Mutational analysis of a minibinder designed against a bacterial pyrophosphokinase

The target was 2-amino-4-hydroxy-6-hydroxymethyldihydropteridine pyrophosphokinase from a Spirochaetota bacterium.

Target sequence: MVATAYILLGSNMGDSYRYIALAIEKLSTLENTIIAQQSSVIVTKPLEYTRQPDFVNTVVALHTQLSPETLLKKLQDIEHSLGRVRNTPKGPRTIDCDILLYDDTVCKTSTLILPHPQIYTRPFAAQLLLEINNDIIDPLSHKPLREVVLCHQ

Starting binder sequence: RAEELRREREEVERIIVETIEIIEGGILQYKRTGSMTPLEGRFLRNHIRFLANLLRELREILEEERRLQ

The predicted pose of the binder on its target:
Amino acid sequence: MVATAYILLGSNMGDSYRYIALAIEKLSTLENTIIAQQSSVIVTKPLEYTRQPDFVNTVVALHTQLSPETLLKKLQDIEHSLGRVRNTPKGPRTIDCDILLYDDTVCKTSTLILPHPQIYTRPFAAQLLLEINNDIIDPLSHKPLREVVLCHQ
Amino acid sequence: RAEELRREREEVERIIVETIEIIEGGILQYKRTGSMTPLEGRFLRNHIRFLANLLRELREILEEERRLQ
Repeated sequence: MVATAYILLGSNMGDSYRYIALAIEKLSTLENTIIAQQSSVIVTKPLEYTRQPDFVNTVVALHTQLSPETLLKKLQDIEHSLGRVRNTPKGPRTIDCDILLYDDTVCKTSTLILPHPQIYTRPFAAQLLLEINNDIIDPLSHKPLREVVLCHQ
Repeated sequence: RAEELRREREEVERIIVETIEIIEGGILQYKRTGSMTPLEGRFLRNHIRFLANLLRELREILEEERRLQ
């Protein structure tokens, strides 16, 4: 069954715009998947007390026949192929690829949490998601997401 | 169950139209520029393959809808 998934891409290492572009290129060639839309690109500050470069962020909507678990694995392969290094747990990253939503799926496993918590805790993530689709229904509350999230309050 | 299948059918139909529009756009861009890079070729083939899979999914939904009537 085809689903719509929303992927948050973030980078704050090296040429962050180039890493974002490379990640999108790799997404565009995933099996059983196409890119439907992309949000604008925004710059955000890192966590309050760290000395890291700013993050470049964007959201990509995919139409996919991959399961949430298989999609997650493909995203992890993209992160690895672009040189994601985890030598420092909170250090800068070449690329992060997070699944924000996968249709209205709600799940919480050791590896996959849907809807992704960042939707509710990070105003920029909600902002970019609503830019693509302002009519999203929050899978947890069943209310329009725009009425639930911080970026409009 | 029948209402779920109707919603699924309508969603698949919408995505089929979107996919066709993307394929057409890629072909028109090739005609305009006179070139197609390896990446653009893979992109177009991926969308064509995805369209074929969507048509298979649509047929399966239609078959199941018939069984519920």

All structures and binding outcomes described here were computed, and none was measured.

The starting binder served as the initial reference. The first candidate changed L to S at position 54, in the binder's second helix, where the leucine lay against target V2. The mutation was predicted to be severely damaging and was discarded. No reliable complex was obtained, probably because a small polar serine could not cover the valine as leucine had.

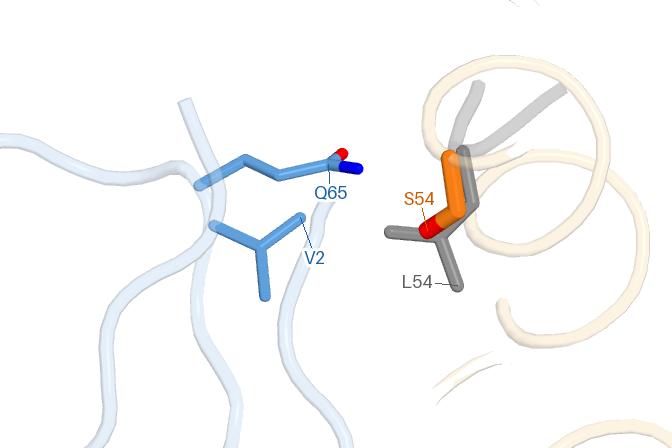
L to S at position 54 near target V2 and Q65, with the old side chain gray, the new one orange and target residues blue, as in all close-ups. In every panel, a dashed line is a polar contact in that particular model; some don't hold up in repeat predictions, and the text doesn't count them.

Two mutations in the first helix followed, I to V at position 15 and I to L at position 22. Binder I15 contacted target V2 and H63, while I22 grazed target I34 and I35. The pair was predicted to be advantageous and became the reference. Both new residues kept the same partners, so the contacts did not explain the gain.

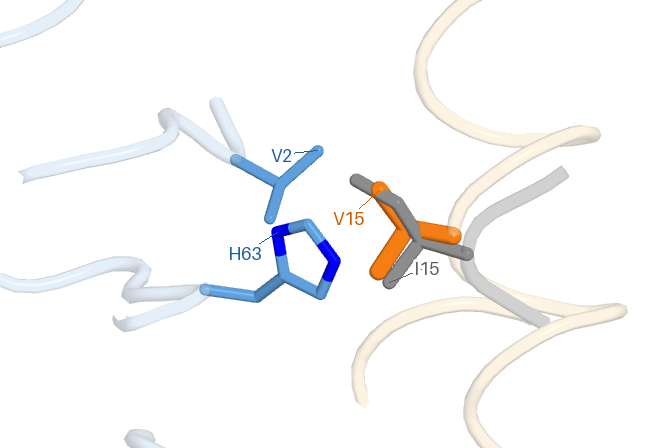
I to V at position 15, with target V2 and H63.

The next candidate combined R to I at position 14, L to F at 39, F to Y at 50 and E to F at 57. Binder R14 skimmed target T4 and H63, L39 touched target E25, and F50 rested on target N32, T33, I34, H63, T64 and Q65. Binder E57 contacted target M1 and hydrogen-bonded to the V2 backbone and Q65. Predicted to be highly damaging, the set was dropped. No binding mode could be assigned with confidence. Phenylalanine could not make the hydrogen bonds of E57, although any of the mutations might have contributed.

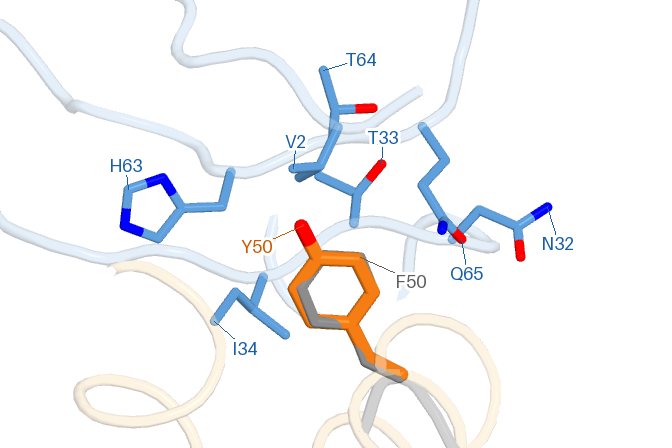
F to Y at position 50, overlaid on the reference pose, with target V2, N32 to I34 and H63 to Q65.

Another candidate carried E to M at position 8, E to Y at 18, L to P at 22 and E to L at 57. Binder E8 touched target M1, E18 hydrogen-bonded to target H63, L22 grazed target I34 and I35, and E57 held the target's N-terminus and Q65. The combination was predicted to be strongly damaging and was rejected. Binder M8 and L57 still met target M1, and Y18 leaned on target H63, but the hydrogen bonds from positions 18 and 57 were gone. P22 made no lasting contact and may also have distorted the helix.

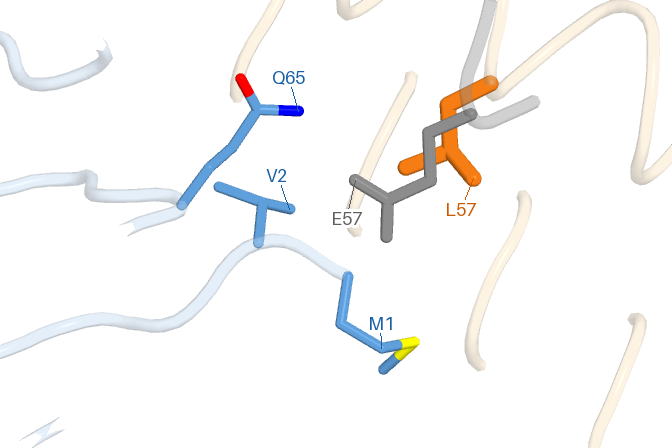
E to L at position 57, with target M1, V2 and Q65.

R to Q at position 7 was paired with E to R at position 11. Binder R7 had no persistent partner on the target, whereas E11 sat near the like-charged target D103. This candidate was predicted to be tolerated, without a clear gain, and the reference was kept. Binder Q7 stayed unengaged, while R11 formed a salt bridge with target D103 and a hydrogen bond to the V2 backbone. The cost of stripping water from these polar groups may have offset their pairing.

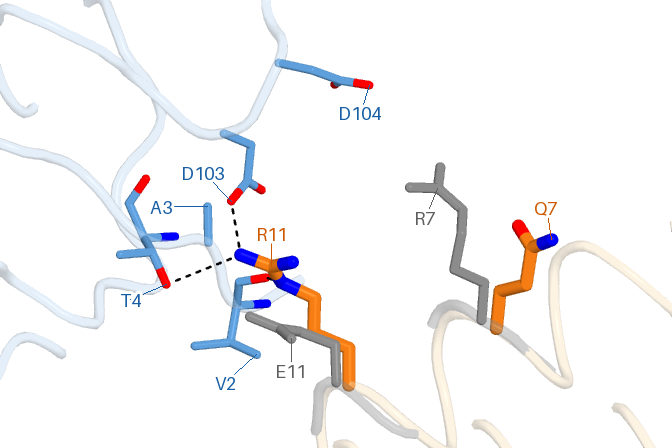
E to R at position 11 and R to Q at position 7, with target V2, A3, T4, D103 and D104.

The same glutamate near target D103 was then mutated alone, E to F at position 11. The prediction was strongly advantageous, and this became the reference. The ring settled against target V2 and H63. Binder L22 and L39 gained contact with target I34 and T29, respectively, and N46 moved a backbone hydrogen bond from target S28 to T29, while E8 and V15 loosened from target M1 and V2. Since the arginine candidate had also removed the repulsion, the benefit probably came largely from nonpolar packing.

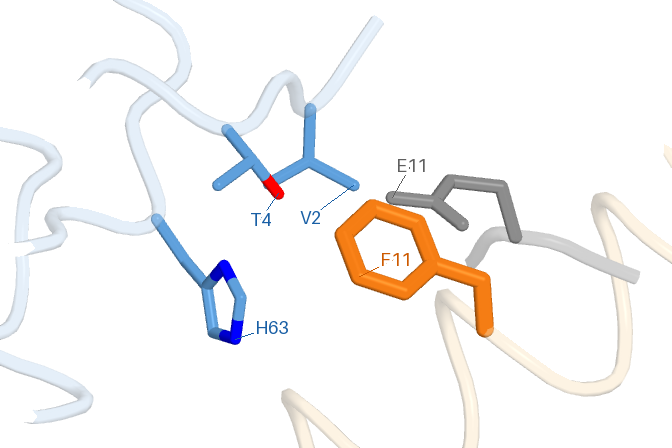
E to F at position 11, with target V2, T4 and H63.

V to S at position 15 was tested with N to A at position 53. Binder V15 touched target H63, and N53 hydrogen-bonded to target N32 in a loop. Together they were predicted to be very damaging and were set aside. The placement of the binder became uncertain. Lost nonpolar surface at 15, lost hydrogen bonding at 53, or both could have been responsible.

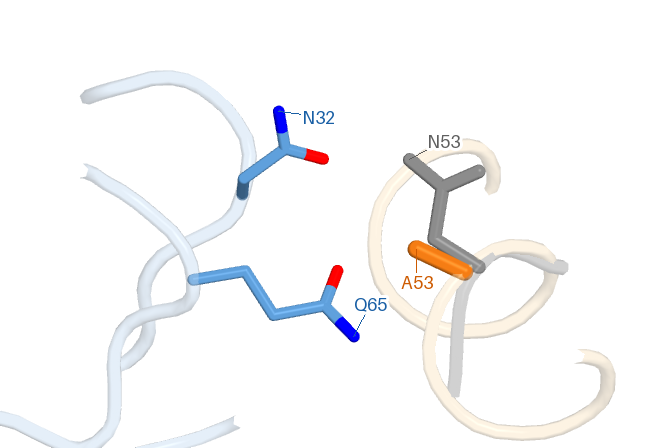
N to A at position 53, overlaid on the reference pose, with target N32 and Q65.

A single mutation, L to W at position 22, replaced a side chain resting on target I34 in a strand. It was predicted to be severely damaging and was not retained. The tryptophan only brushed target I35, and binder T19 and L39 lost target I34 and T29. Binder N46 traded its bond to the target T29 backbone for bonds to L30 and T33, and F50 gained target H63. The bulky indole apparently shifted the binder instead of fitting against the strand.

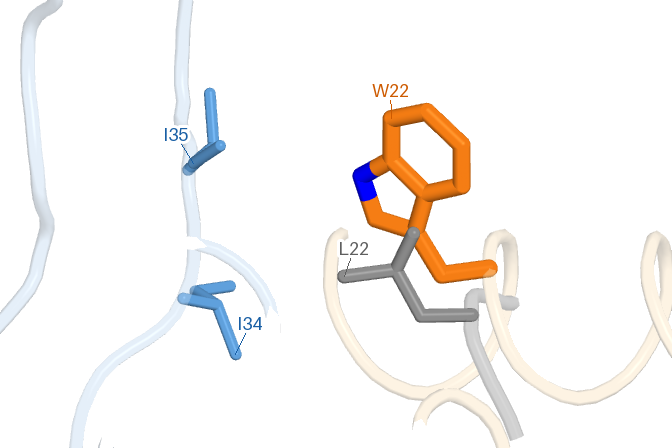
L to W at position 22, with target I34 and I35.

E to M at position 8 altered a residue in marginal contact with target M1. The mutation was predicted to be tolerated, leaving the reference unchanged. The methionine made fuller contact with target M1, but covering this probably mobile terminal residue seemed to add little.

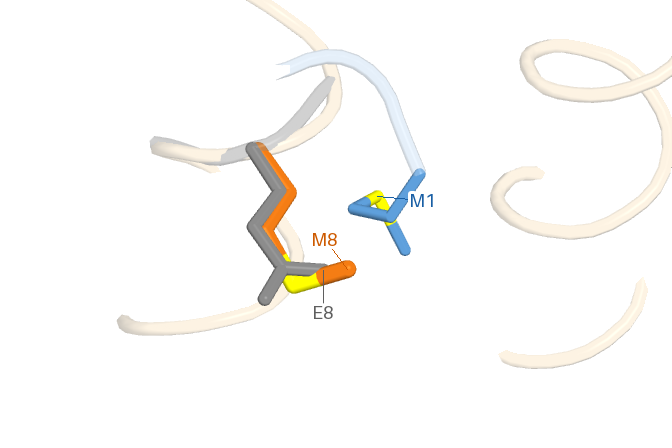
E to M at position 8, with target M1.

The following candidate comprised F to S at position 11, V to N at 15, T to Q at 19 and F to Y at 50. Binder F11 contacted target V2 and H63, V15 met H63, T19 met I34, and F50 covered N32, T33, I34 and Q65. A heavily damaging effect was predicted, and the set was abandoned. It gave no dependable complex, plausibly because several packing positions became more polar at once.

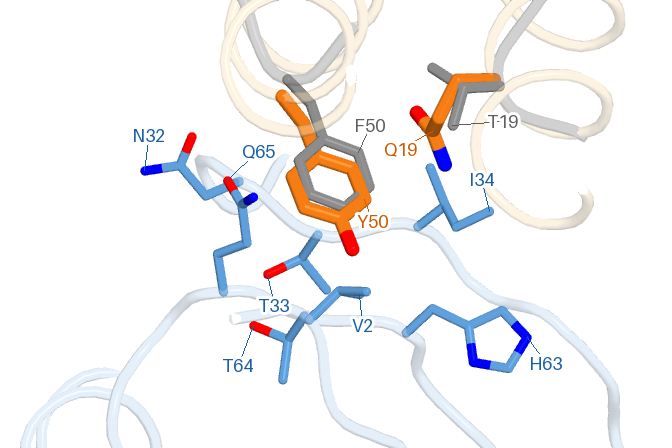
F to Y at position 50 and T to Q at position 19, overlaid on the reference pose, with target V2, N32 to I34 and H63 to Q65.

F to Q at position 50 changed only the ring spanning target N32, T33, I34 and Q65. On its own it was predicted to be severely damaging, so the phenylalanine stayed. The binder could no longer be placed reliably. This site probably needed a broad, wholly nonpolar side chain, consistent with the poor results of both candidates carrying tyrosine there.

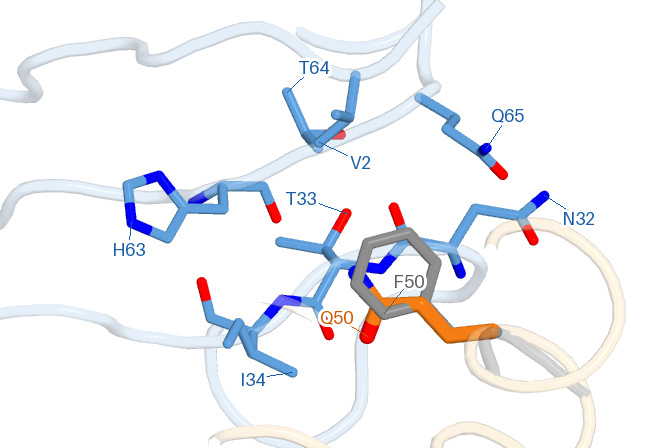
F to Q at position 50, overlaid on the reference pose, with target V2, N32 to I34 and H63 to Q65.

L to I at position 22, a return to the starting residue, was combined with L to M at position 39. Binder L22 contacted target I34, and L39 lay against E25 and T29 on a target helix. The pair was predicted to be strongly damaging and was discarded. Binder I22 kept target I34, but M39 merely grazed target T29, and binder T19 and H47 both lost target I34. Side-chain shape therefore seemed to matter at one or both positions, even among similar hydrophobic residues.

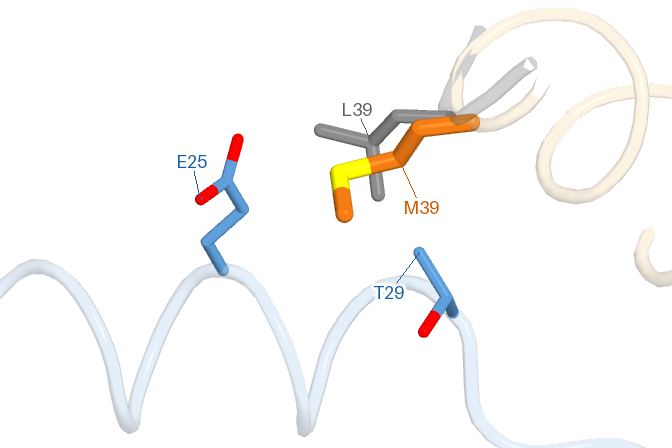
L to M at position 39, with target E25 and T29.

Next came E to R at position 18 with L to M at position 54. In this reference, binder E18 lightly touched target I34, A36 and H63, and L54 contacted target V2. The predicted effect was damaging, and neither mutation was kept. Binder R18 lay along target I34 and A36 and hydrogen-bonded to the I35 and A36 backbone. M54 reached target V2 and Q65, and N53 bonded to Q65. However, binder E57 lost both hydrogen bonds, to target V2 and Q65, which may have outweighed the additions.

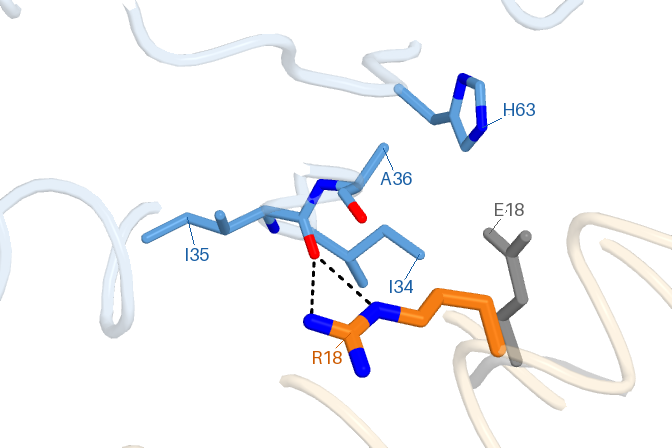
E to R at position 18, with target I34, I35, A36 and H63.

A further candidate joined E to A at position 8, F to M at 11, F to V at 43 and N to S at 53. Binder E8 grazed target M1, F11 contacted V2 and H63, F43 lay on S28, and N53 hydrogen-bonded to N32. The set was predicted to be advantageous and was adopted as the reference. Binder A8 still grazed target M1, M11 met A3, V43 skimmed S28 and T29, and S53 bonded to Q65. Binder V12 and V15 closed on target V2, and N46 returned its bond from target T29 to S28, while T19 and L39 lost target I34 and T29. Smaller side chains may have allowed a closer fit around the valine, but no individual mutation could be credited.

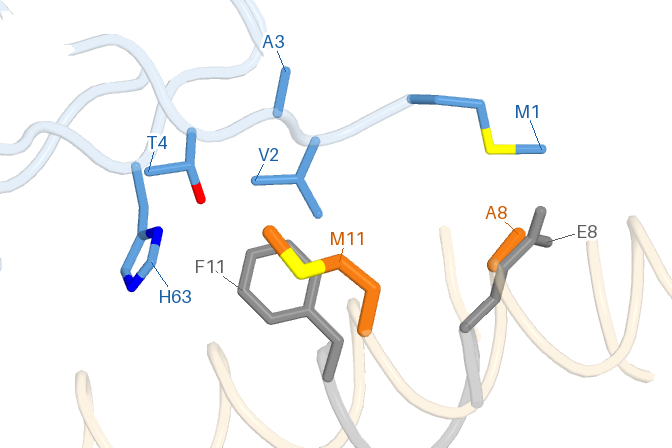
F to M at position 11 and E to A at position 8, with target M1 to T4 and H63.

A to L at position 8 was accompanied by E to D at 18, L to R at 54 and E to D at 57. Binder A8 skimmed target M1, E18 bonded to H63, and L54 touched V2. Binder E57 lay against target M1 and V2 and bonded to the V2 backbone and Q65. This candidate was predicted to be highly damaging and was rejected. No trustworthy arrangement emerged. Arginine put a charge against the valine, and the shorter aspartates may have fallen short of their partners.

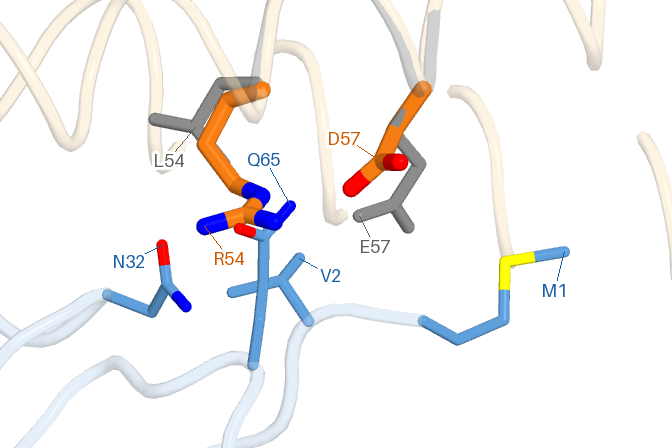
E to D at position 57 and L to R at position 54, overlaid on the reference pose, with target M1, V2, N32 and Q65.

E to K at position 18 and I to P at position 61 replaced a hydrogen-bond partner of target H63 and a residue touching target M1. They were predicted to be damaging, and the reference stood. Binder K18 contacted target I34 and A36 and bonded to the A36 backbone. P61 had no sustained contact, and E57 lost its packing against target V2. Proline may have unsettled the second helix near E57, although the lysine was not tested separately.

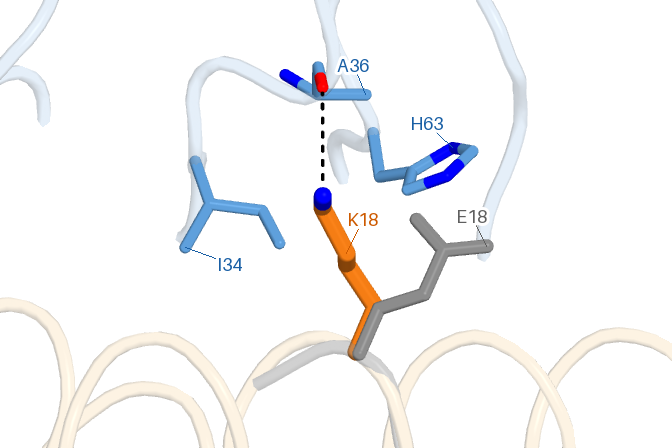
E to K at position 18, with target I34, A36 and H63.

M to Y at position 11 was tried with V to W at position 12. Binder M11 contacted target A3, and V12 contacted target V2. The prediction was strongly damaging, and both were dropped. Binder Y11 touched target V2 and hydrogen-bonded to T4, while W12 covered target M1 and V2. Binder E57 lost its packing against M1 and V2 and its backbone hydrogen bond. Because phenylalanine had been favorable at 11, crowding by the tryptophan or the two rings together was likelier than a general intolerance of aromatics.

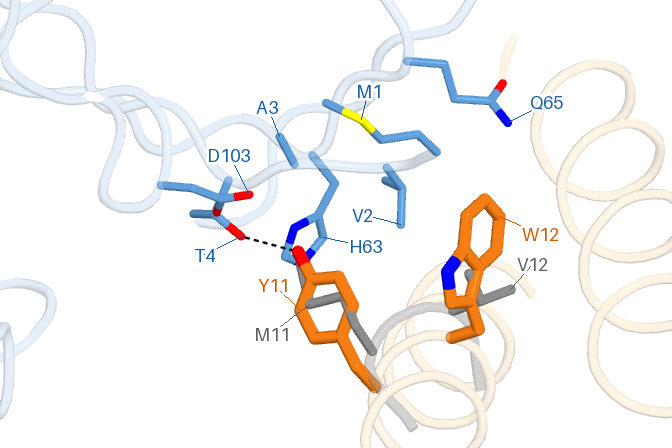
M to Y at position 11 and V to W at position 12, with target M1 to T4, H63, Q65 and D103.

E to V at position 18 replaced the glutamate that hydrogen-bonded to target H63. The mutation was predicted to be tolerated, with no clear advantage, and was not carried forward. The valine only brushed target I34 and H63, suggesting that the hydrogen bond was dispensable.

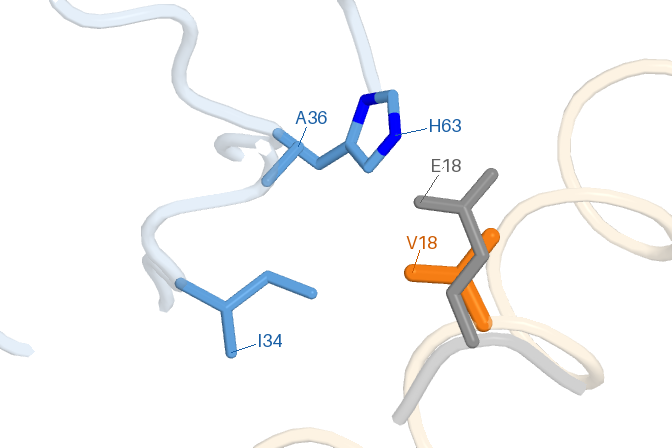
E to V at position 18, with target I34, A36 and H63.

The best design overall was the last reference, which differed from the start by A8, M11, V15, L22, V43 and S53. It was predicted to bind far better than the starting binder, with a confidently modelled interface.

Final binder sequence: RAEELRRAREMVERVIVETIELIEGGILQYKRTGSMTPLEGRVLRNHIRFLASLLRELREILEEERRLQ

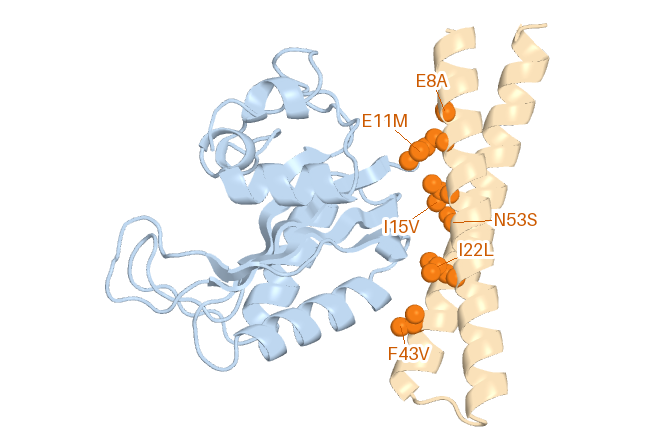
The final complex, with the target pale blue, the binder pale orange and side chains differing from the start shown as orange spheres.

Taken together, the predictions favored nonpolar coverage of the target's N-terminus and of the strands bearing I34 and H63. The clearest support was for binder F50 across target N32 to I34, H63 and Q65, for L54 against target V2, and for L22 against target I34. Position 11 favored a hydrophobic residue, F or M, over a charged one. In the best design, the compact binder residues V12 and V15 flanked target V2, while L39, H47 and I61 met target E25, I34 and M1, respectively.

Among the polar contacts, binder E57 appeared most worth preserving, since every candidate that replaced it or broke its hydrogen bond to the target V2 backbone fared worse, though always with several mutations present. Binder N46 bonded to the backbone of target S28, L30 and T33 but was never mutated. Position 53 offered a hydrogen bond to target N32 or Q65, and positions 8 and 18 allowed some variation.

The predictions disfavored serine at 54, glutamine at 50 and tryptophan at 22. Evidence from combined mutations also argued against proline in either helix, polar residues at 15, tyrosine at 50 and added bulk at 12. New salt bridges or hydrogen bonds did not by themselves improve predicted binding, particularly when established contacts were lost in exchange.